# Reshaping an antibody interface on choline-binding protein A

The target is choline-binding protein A from Lachnospiraceae, possibly just one domain of it, and the binder is an antibody Fv. Every structure and every change in binding described here comes from computation, not from an experiment.

Target: MFAVVPAFASPEHAKTGNFSWVTTNNSWVAYNEQGGLATGWIKYHDNIYYLNKSGVMKTGWIKEDNNWYYLKEDSGELITNQWVDNYYLDATGKMAKIR

Starting design: VH: QVQLQQSGTELVMPGASVKMSCKASGYTFKGGQIHWVKQRPGQGLEWIGSIFPYIGFTSHNEKFKGKATLTVDESSSTAYMQLSSLTSEDSAVYFCSRSYGAGSGMEYWGQGTSVTVSS VL: DIVLTQSPAILSVSPGERVSFSCRASQNIISLLHWYQQRTNESPRLIIKYSTTLESGIPSRFSGSGSGTDFTLSINSVESEDIADYYCQQSYSLPLTFGGGTKLELK

The predicted pose of the binder on its target:
Amino acid sequence: MFAVVPAFASPEHAKTGNFSWVTTNNSWVAYNEQGGLATGWIKYHDNIYYLNKSGVMKTGWIKEDNNWYYLKEDSGELITNQWVDNYYLDATGKMAKIR
Amino acid sequence: QVQLQQSGTELVMPGASVKMSCKASGYTFKGGQIHWVKQRPGQGLEWIGSIFPYIGFTSHNEKFKGKATLTVDESSSTAYMQLSSLTSEDSAVYFCSRSYGAGSGMEYWGQGTSVTVSS
Amino acid sequence: DIVLTQSPAILSVSPGERVSFSCRASQNIISLLHWYQQRTNESPRLIIKYSTTLESGIPSRFSGSGSGTDFTLSINSVESEDIADYYCQQSYSLPLTFGGGTKLELK
């Protein structure tokens, strides 16, 4: 039996592509070049984003694969190498320190 | 060097239609969406609608449904807007612009196409 | 529709003065508010995105602040090249909307 690690399991494995962003009812979704709804971690113009299983872009704190990540409240961009409140996000976006 | 080059000035009769173009070059063709924005002389900016270059999906300001038709030709990196049933209220400068990313601003703008509907 | 109300309609200042532009949204739009400069006979130009982020190539004398419903664009020392109309625009929901604009002019 093989455990398949989904392509969106971590920011390091974000799918890079040309995405079309559409807003509906105060939510953002992204369409890939095949016209399909993107889910999981994606990379667009050097920024990383997370879309849930319904394709909705997440903001704020999320927990994925036992790690905490922070996505900017306005843009949804993954925060790296900086403090958010009392939590530090490392180079991969993982919460690594508390102060 | 991202550029949006728009087609030239139009002088048209009431009741006619006009189709203008917005050609993208440089890095602007990667994803995102193309917007069309109206500005009447001495007035502010008004969003007409947007088109997503790859999937062809459009959104319109309800005010412009039936007035503006948005299309794109991906092979030429060109977006088009057709305005129908022209009246004097349609006399304006029409800008195309491009945005990338969720909730982003309009990062690139064309030079505008002036449309004058004769009285 | 989200209405953006800009005030005042006209700002008259002397070179070197600090100036602030106001934009008020009819509902909470978090920080999905962008600012544009439009000089006479030119296209709009994005200067501030997401309320506070300076767009590449824009002079550091420009800054933006605010979230929710009240937003401010500031120029800390006005130069003659800053004479233009300034517009705010929200990207929180469709239809996308602009404020009515504020004209900056020299005394």

Binder residues carry H: or L: for the heavy or light chain, and target residues have no prefix. Numbering runs sequentially along each chain.

At the start, CDR-H1 hydrogen-bonds to the target strand containing F19 and W21, and to Y44. CDR-H2 rests on W21, V22, Y31 and E33, while CDR-H3 meets W21, W28, Y44, H45 and M57. The light chain touches T23, N26, D74 and S75. Each variant is compared with the template, the best design so far.

1. What do H:Y100L and H:A102P do in CDR-H3? Result: predicted affinity rises sharply, and this variant becomes the template. Proline keeps alanine's contacts with W21, W28 and M57 and adds Y49. Position 100 trades packing on Y44 and H45 for a backbone hydrogen bond to Y44. Elsewhere, H:Q33 settles against W28, H:Y54 reaches F19, and the H:P53 backbone bonds to S20. A rigid, nonpolar ring plausibly suits the aromatic patch, though neither replacement is tested alone.

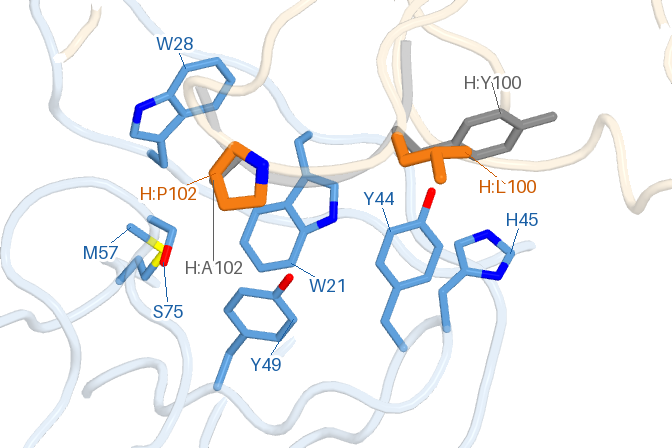
H:A102P and H:Y100L near W21, W28, Y44 and Y49, with old side chains gray, new ones orange and target residues blue. Here and below, any dashes link polar atoms that lie close in one sampled model; the text goes by what most predictions agree on, which may be fewer bonds.

2. What about H:G103Y, next along the loop? Result: the modelled interface deteriorates badly. Glycine only grazes W28, and with tyrosine no reliable binding arrangement emerges. The loop may lack room for a ring, or may need glycine's flexibility.

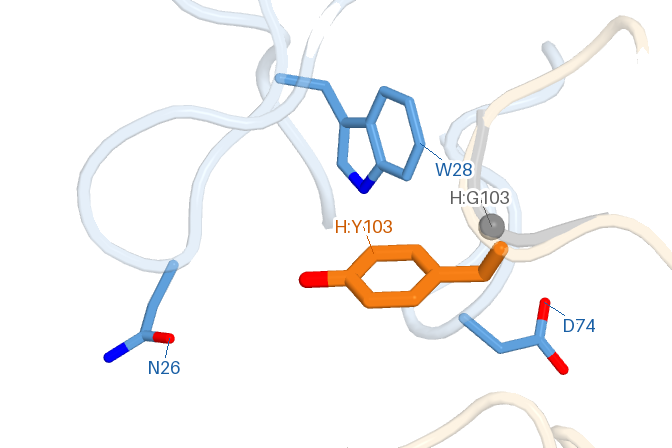
H:G103Y with target residues N26, W28 and D74.

3. How does H:G31I fare in CDR-H1? Result: it is expected to hurt a great deal. Glycine lies lightly against F19, S20 and Y44. Isoleucine packs on N18, and L:L94 gains contact with T23, but H:G32 loses its backbone hydrogen bonds to F19 and Y44, and H:Q33 leaves W28. The added side chain seems to shift the loop out of position.

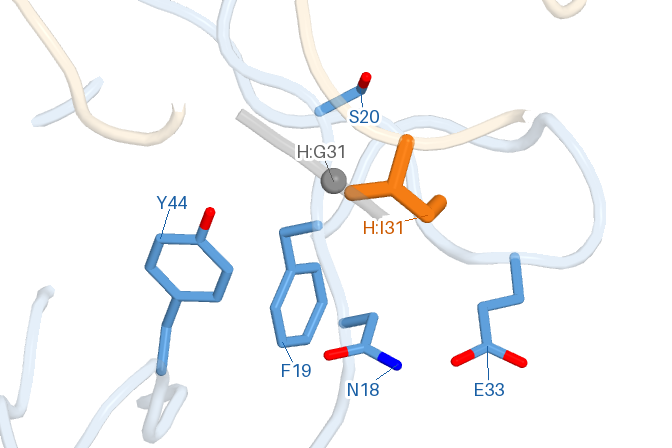
H:G31I beside N18, F19, S20 and Y44.

4. What follows from H:I55S in CDR-H2? Result: predicted affinity falls steeply. Isoleucine packs on Y31, whereas the serine variant cannot be placed with confidence. A small polar side chain is probably a poor cover for that aromatic ring.

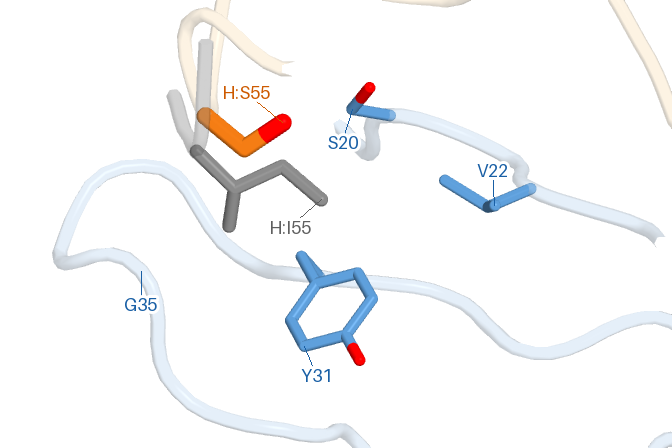
H:I55S, laid onto the template's pose, with V22, Y31 and G35.

5. Does leucine behave differently from isoleucine, in H:G31L? Result: this too is expected to reduce affinity greatly. Glycine's light contacts with F19, S20 and Y44 give way to an uncertain placement of the whole binder, suggesting that bulk is the trouble wherever the side chain branches.

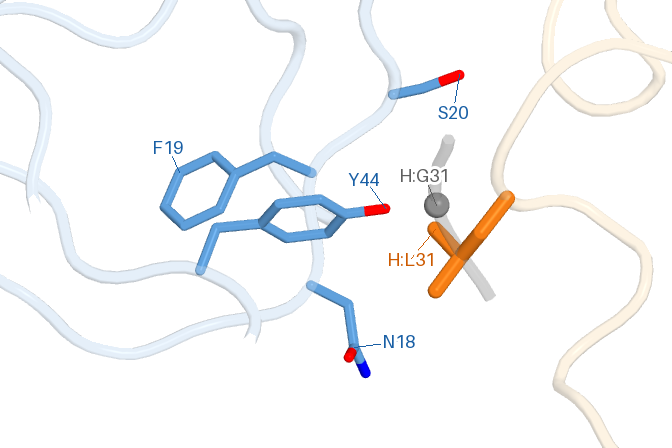
H:G31L with N18, F19, S20 and Y44.

6. What happens with H:G31E, H:Y54I, H:L100I and L:L32V together? Result: the modelled interface deteriorates. Glutamate hydrogen-bonds to Y44 and H45, H:I100 keeps the Y44 bond and adds H45 packing, and L:V32 stays on D74. However, H:I54 touches only S20 and Y31, where tyrosine spanned N18, F19, S20, N32 and E33. The H:G32 bond to Y44 disappears, as does packing by H:K30 on N18 and H:Q33 on W28. The new bonds apparently do not repay these losses.

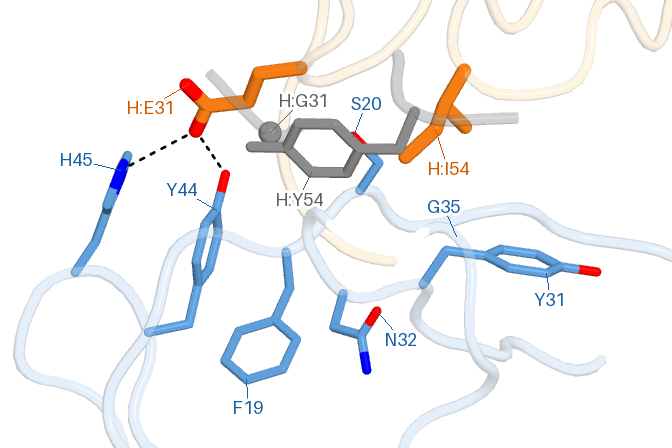
H:Y54I and H:G31E among S20, Y31, Y44 and H45.

7. How does the set H:Q33F, H:P53N, H:Y54T and H:G101I perform? Result: a large drop in predicted affinity. The original residues pack on W28, bond to S20, cover the N18 to S20 stretch and brush W21 and Y44, respectively. The variant has no dependable model of binding, so the loss cannot be traced to one replacement.

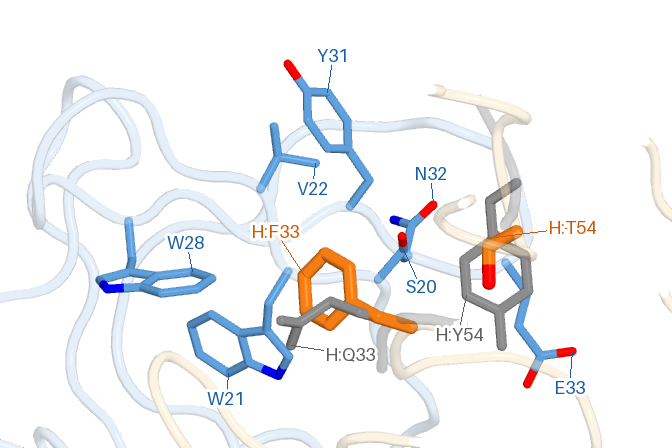
H:Y54T and H:Q33F, laid onto the template's pose, near S20, W21, W28 and E33.

8. What does H:F52V do in CDR-H2? Result: the modelled interface improves, and the replacement joins the template. Valine retains phenylalanine's contacts with W21 and V22 and adds S20, while H:Y54 gains a hydrogen bond to the N18 backbone. The smaller side chain may let the loop sit closer to the strand. That seems to outweigh losing the L:Y92 backbone bond to N26 and the L:S93 contact with N25.

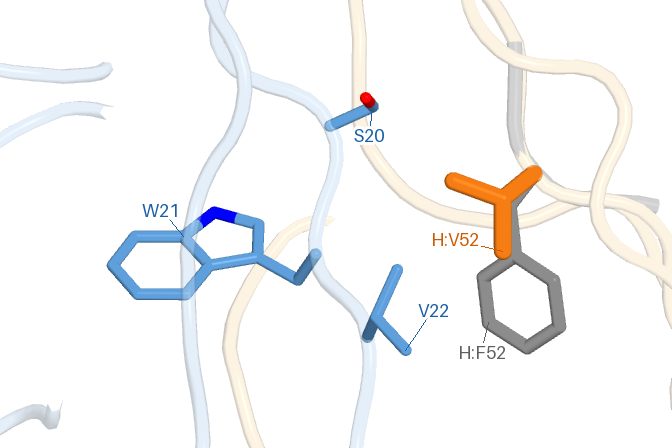
H:F52V against S20, W21 and V22.

9. How does H:G31I fare on this updated template? Result: predicted affinity again falls sharply. Isoleucine packs on N18 and Y44, which glycine only skims, and the H:K30 and H:G32 backbones bond to S20. Yet H:G32 once more gives up F19 and Y44, and H:Q33 gives up W28. Those original contacts appear to be worth more than their substitutes.

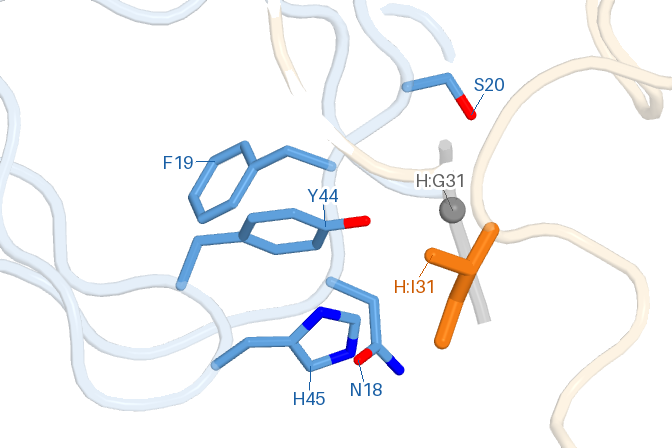
H:G31I with N18, F19, S20, Y44 and H45.

10. What if H:G31I comes with H:G32A, H:I55V and H:G101P? Result: the combination is expected to hurt severely. No convincing complex emerges to compare with the template, where H:G32 bonds to F19 and Y44 and H:I55 covers Y31. Since H:G31I is so damaging alone, this says little about its companions.

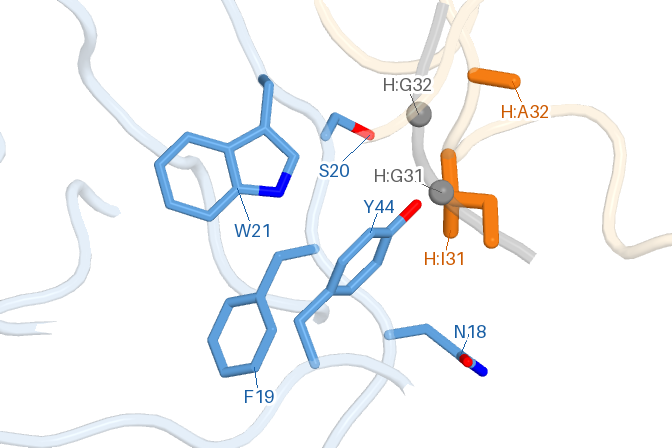
H:G31I and H:G32A beside F19, S20, W21 and Y44.

11. What comes of H:G32S, H:F57L, H:G101M and L:L32R? Result: predicted affinity falls. Arginine keeps leucine's D74 packing and bonds to the N26 and D74 backbones, methionine reaches Y44 and H45, and position 57 moves from V22 to Y31. But serine has no lasting target contact, although H:G31 takes over a bond to Y44. H:P53 also leaves S20, and H:Y54 loses its N18 bond. A looser hold on the strand is a likely explanation.

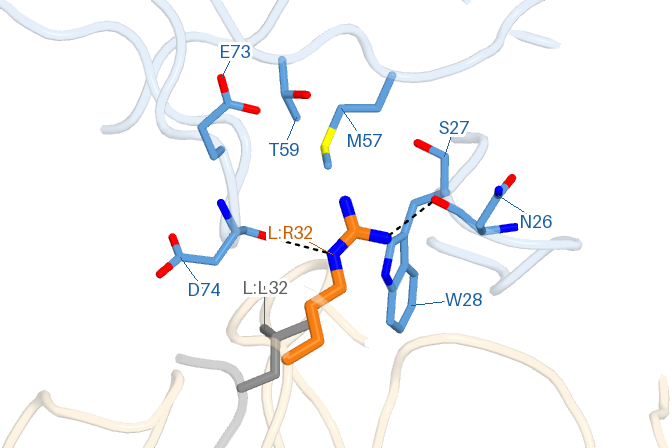
L:L32R near N26, W28, E73 and D74.

12. What is the effect of H:P102T? Result: the modelled interface deteriorates dramatically. Proline nestles among W21, W28, Y49 and M57, while the threonine variant finds no trustworthy position on the target. The starting alanine also sat in this patch, so threonine's hydroxyl or branched shape may matter more than the loss of rigidity.

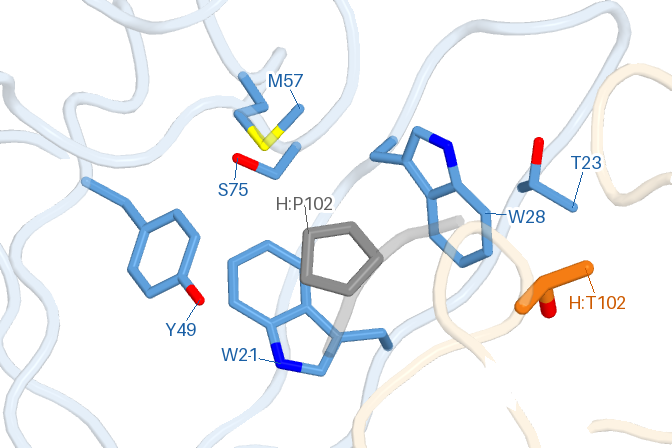
H:P102T, laid onto the template's pose, with W21, W28, Y49 and M57.

13. And H:Q33E, which swaps an amide for an acid? Result: it is expected to reduce affinity. Glutamine packs on W28, but glutamate merely brushes W21. H:P53 loses its hold on S20, and H:Y54 its bond to N18. A negative charge is probably unwelcome beside these tryptophans.

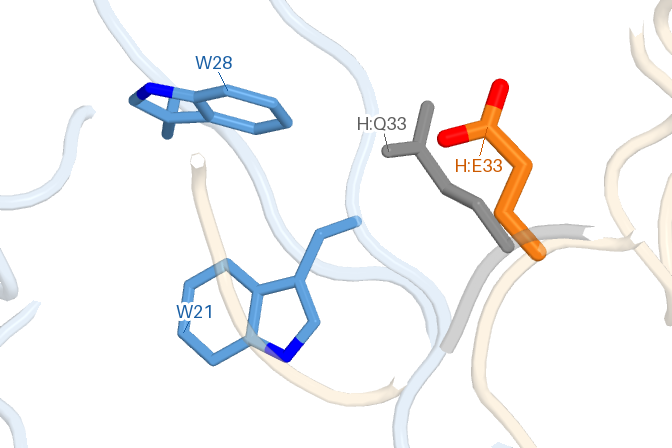
H:Q33E next to W21 and W28.

14. How do H:G31E, H:V52Y, H:Y54I and H:F57L work together? Result: predicted affinity declines. Glutamate bonds to H45, but position 52 loses S20, position 54 loses N18 and F19, and position 57 nearly lets go of V22. H:G32 bonds to S20 in place of Y44, the H:P53 bond to S20 goes, and H:Q33 leaves W28. The CDR-H1 disruption echoes other variants with a side chain at position 31, though the blame cannot be divided.

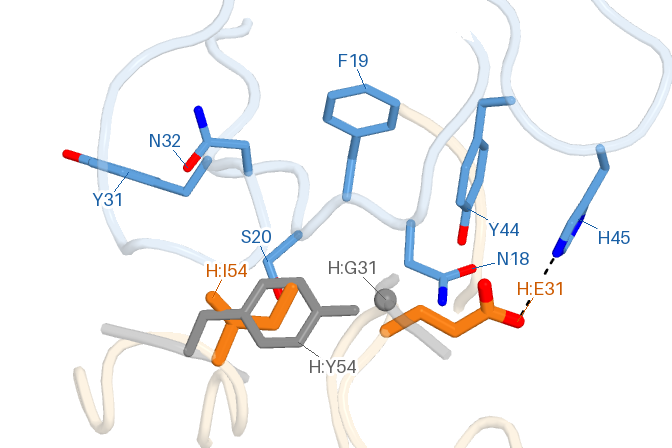
H:Y54I and H:G31E with N18, S20, N32, Y44 and H45.

15. What about H:Y54I alongside L:I30L, L:S31A and L:L94F? Result: the set is expected to hurt substantially. In the template, H:Y54 bonds to N18, L:I30 and L:S31 pack on D74, and L:L94 packs on T23. The variant's placement is too uncertain for contacts to explain the drop.

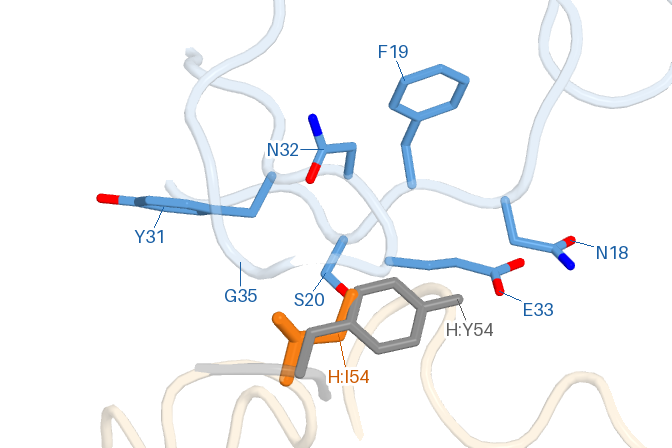
H:Y54I among N18, F19, S20, N32 and E33.

16. Does L:S93A in CDR-L3 make a difference? Result: predicted affinity is essentially unchanged, and the template stays. Serine hardly reaches N26 and alanine makes no persistent contact, so the hydroxyl seems to contribute little.

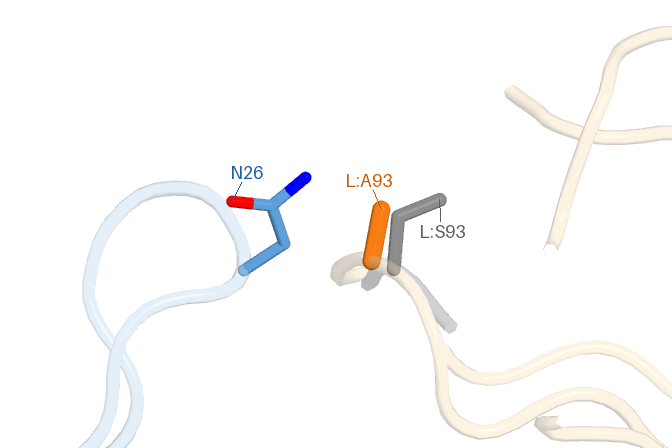
L:S93A with target residue N26.

17. What do H:I55V, H:F57L, L:L32V and L:S93K do as a group? Result: they are expected to enhance affinity, and all are kept. H:V55 holds Y31 and adds G35, H:L57 stays on V22, L:V32 stays on D74, and L:K93 just grazes N25. L:Y92 leaves N26, but H:G32 gains a backbone-to-backbone hydrogen bond with W21. Trimming nonpolar side chains may allow a closer fit, though no single replacement can take the credit.

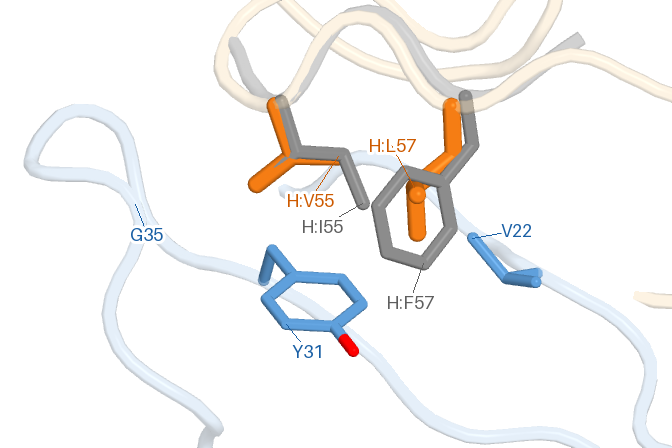
H:I55V and H:F57L against V22, Y31 and G35.

Variant 17 is the best design overall, with a confidently modelled interface and predicted affinity far above the start. It carries H:F52V, H:I55V, H:F57L, H:Y100L, H:A102P, L:L32V and L:S93K.

Final design: VH: QVQLQQSGTELVMPGASVKMSCKASGYTFKGGQIHWVKQRPGQGLEWIGSIVPYVGLTSHNEKFKGKATLTVDESSSTAYMQLSSLTSEDSAVYFCSRSLGPGSGMEYWGQGTSVTVSS VL: DIVLTQSPAILSVSPGERVSFSCRASQNIISVLHWYQQRTNESPRLIIKYSTTLESGIPSRFSGSGSGTDFTLSINSVESEDIADYYCQQSYKLPLTFGGGTKLELK

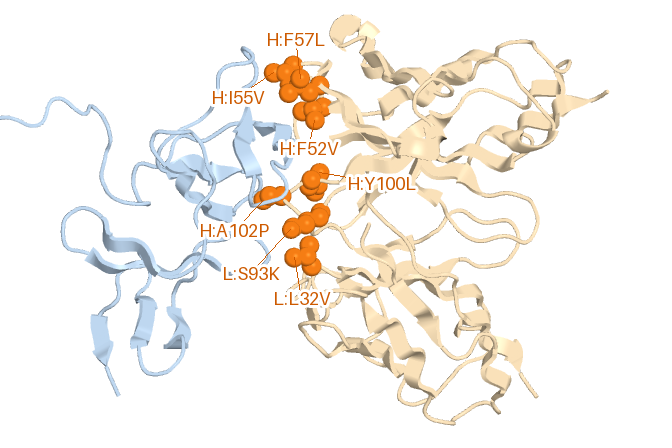
The whole final complex, with the target pale blue, the binder pale orange and side chains that differ from the start as orange spheres.

So what does this target want? The predictions favor a close approach to the strand from F19 to V22. Keep glycine at H:31 and H:32, where the H:G32 backbone bonds to F19, W21 and Y44, and neutral glutamine at H:33 against W28. In CDR-H2, they favor compact nonpolar residues: valine at H:52 on S20 and V22, valine at H:55 on Y31, and leucine at H:57 on V22. H:Y54 supplies broad coverage and a bond to N18, although it is only ever replaced in combinations.

In CDR-H3, the preferred pairing is H:L100, its backbone bonded to Y44, with H:P102 among W21, W28, Y49 and M57. The light chain supports this through L:S31, L:V32 and L:Y50 around D74, and L:L94 at T23 and N25, while L:93 looks tolerant.

The predictions argue against bulk at H:31, tyrosine at H:103, a negative charge at H:33, and small polar side chains at H:55 or H:102. New side-chain contacts appear to be a poor trade when they displace the backbone hydrogen bonds of CDR-H1.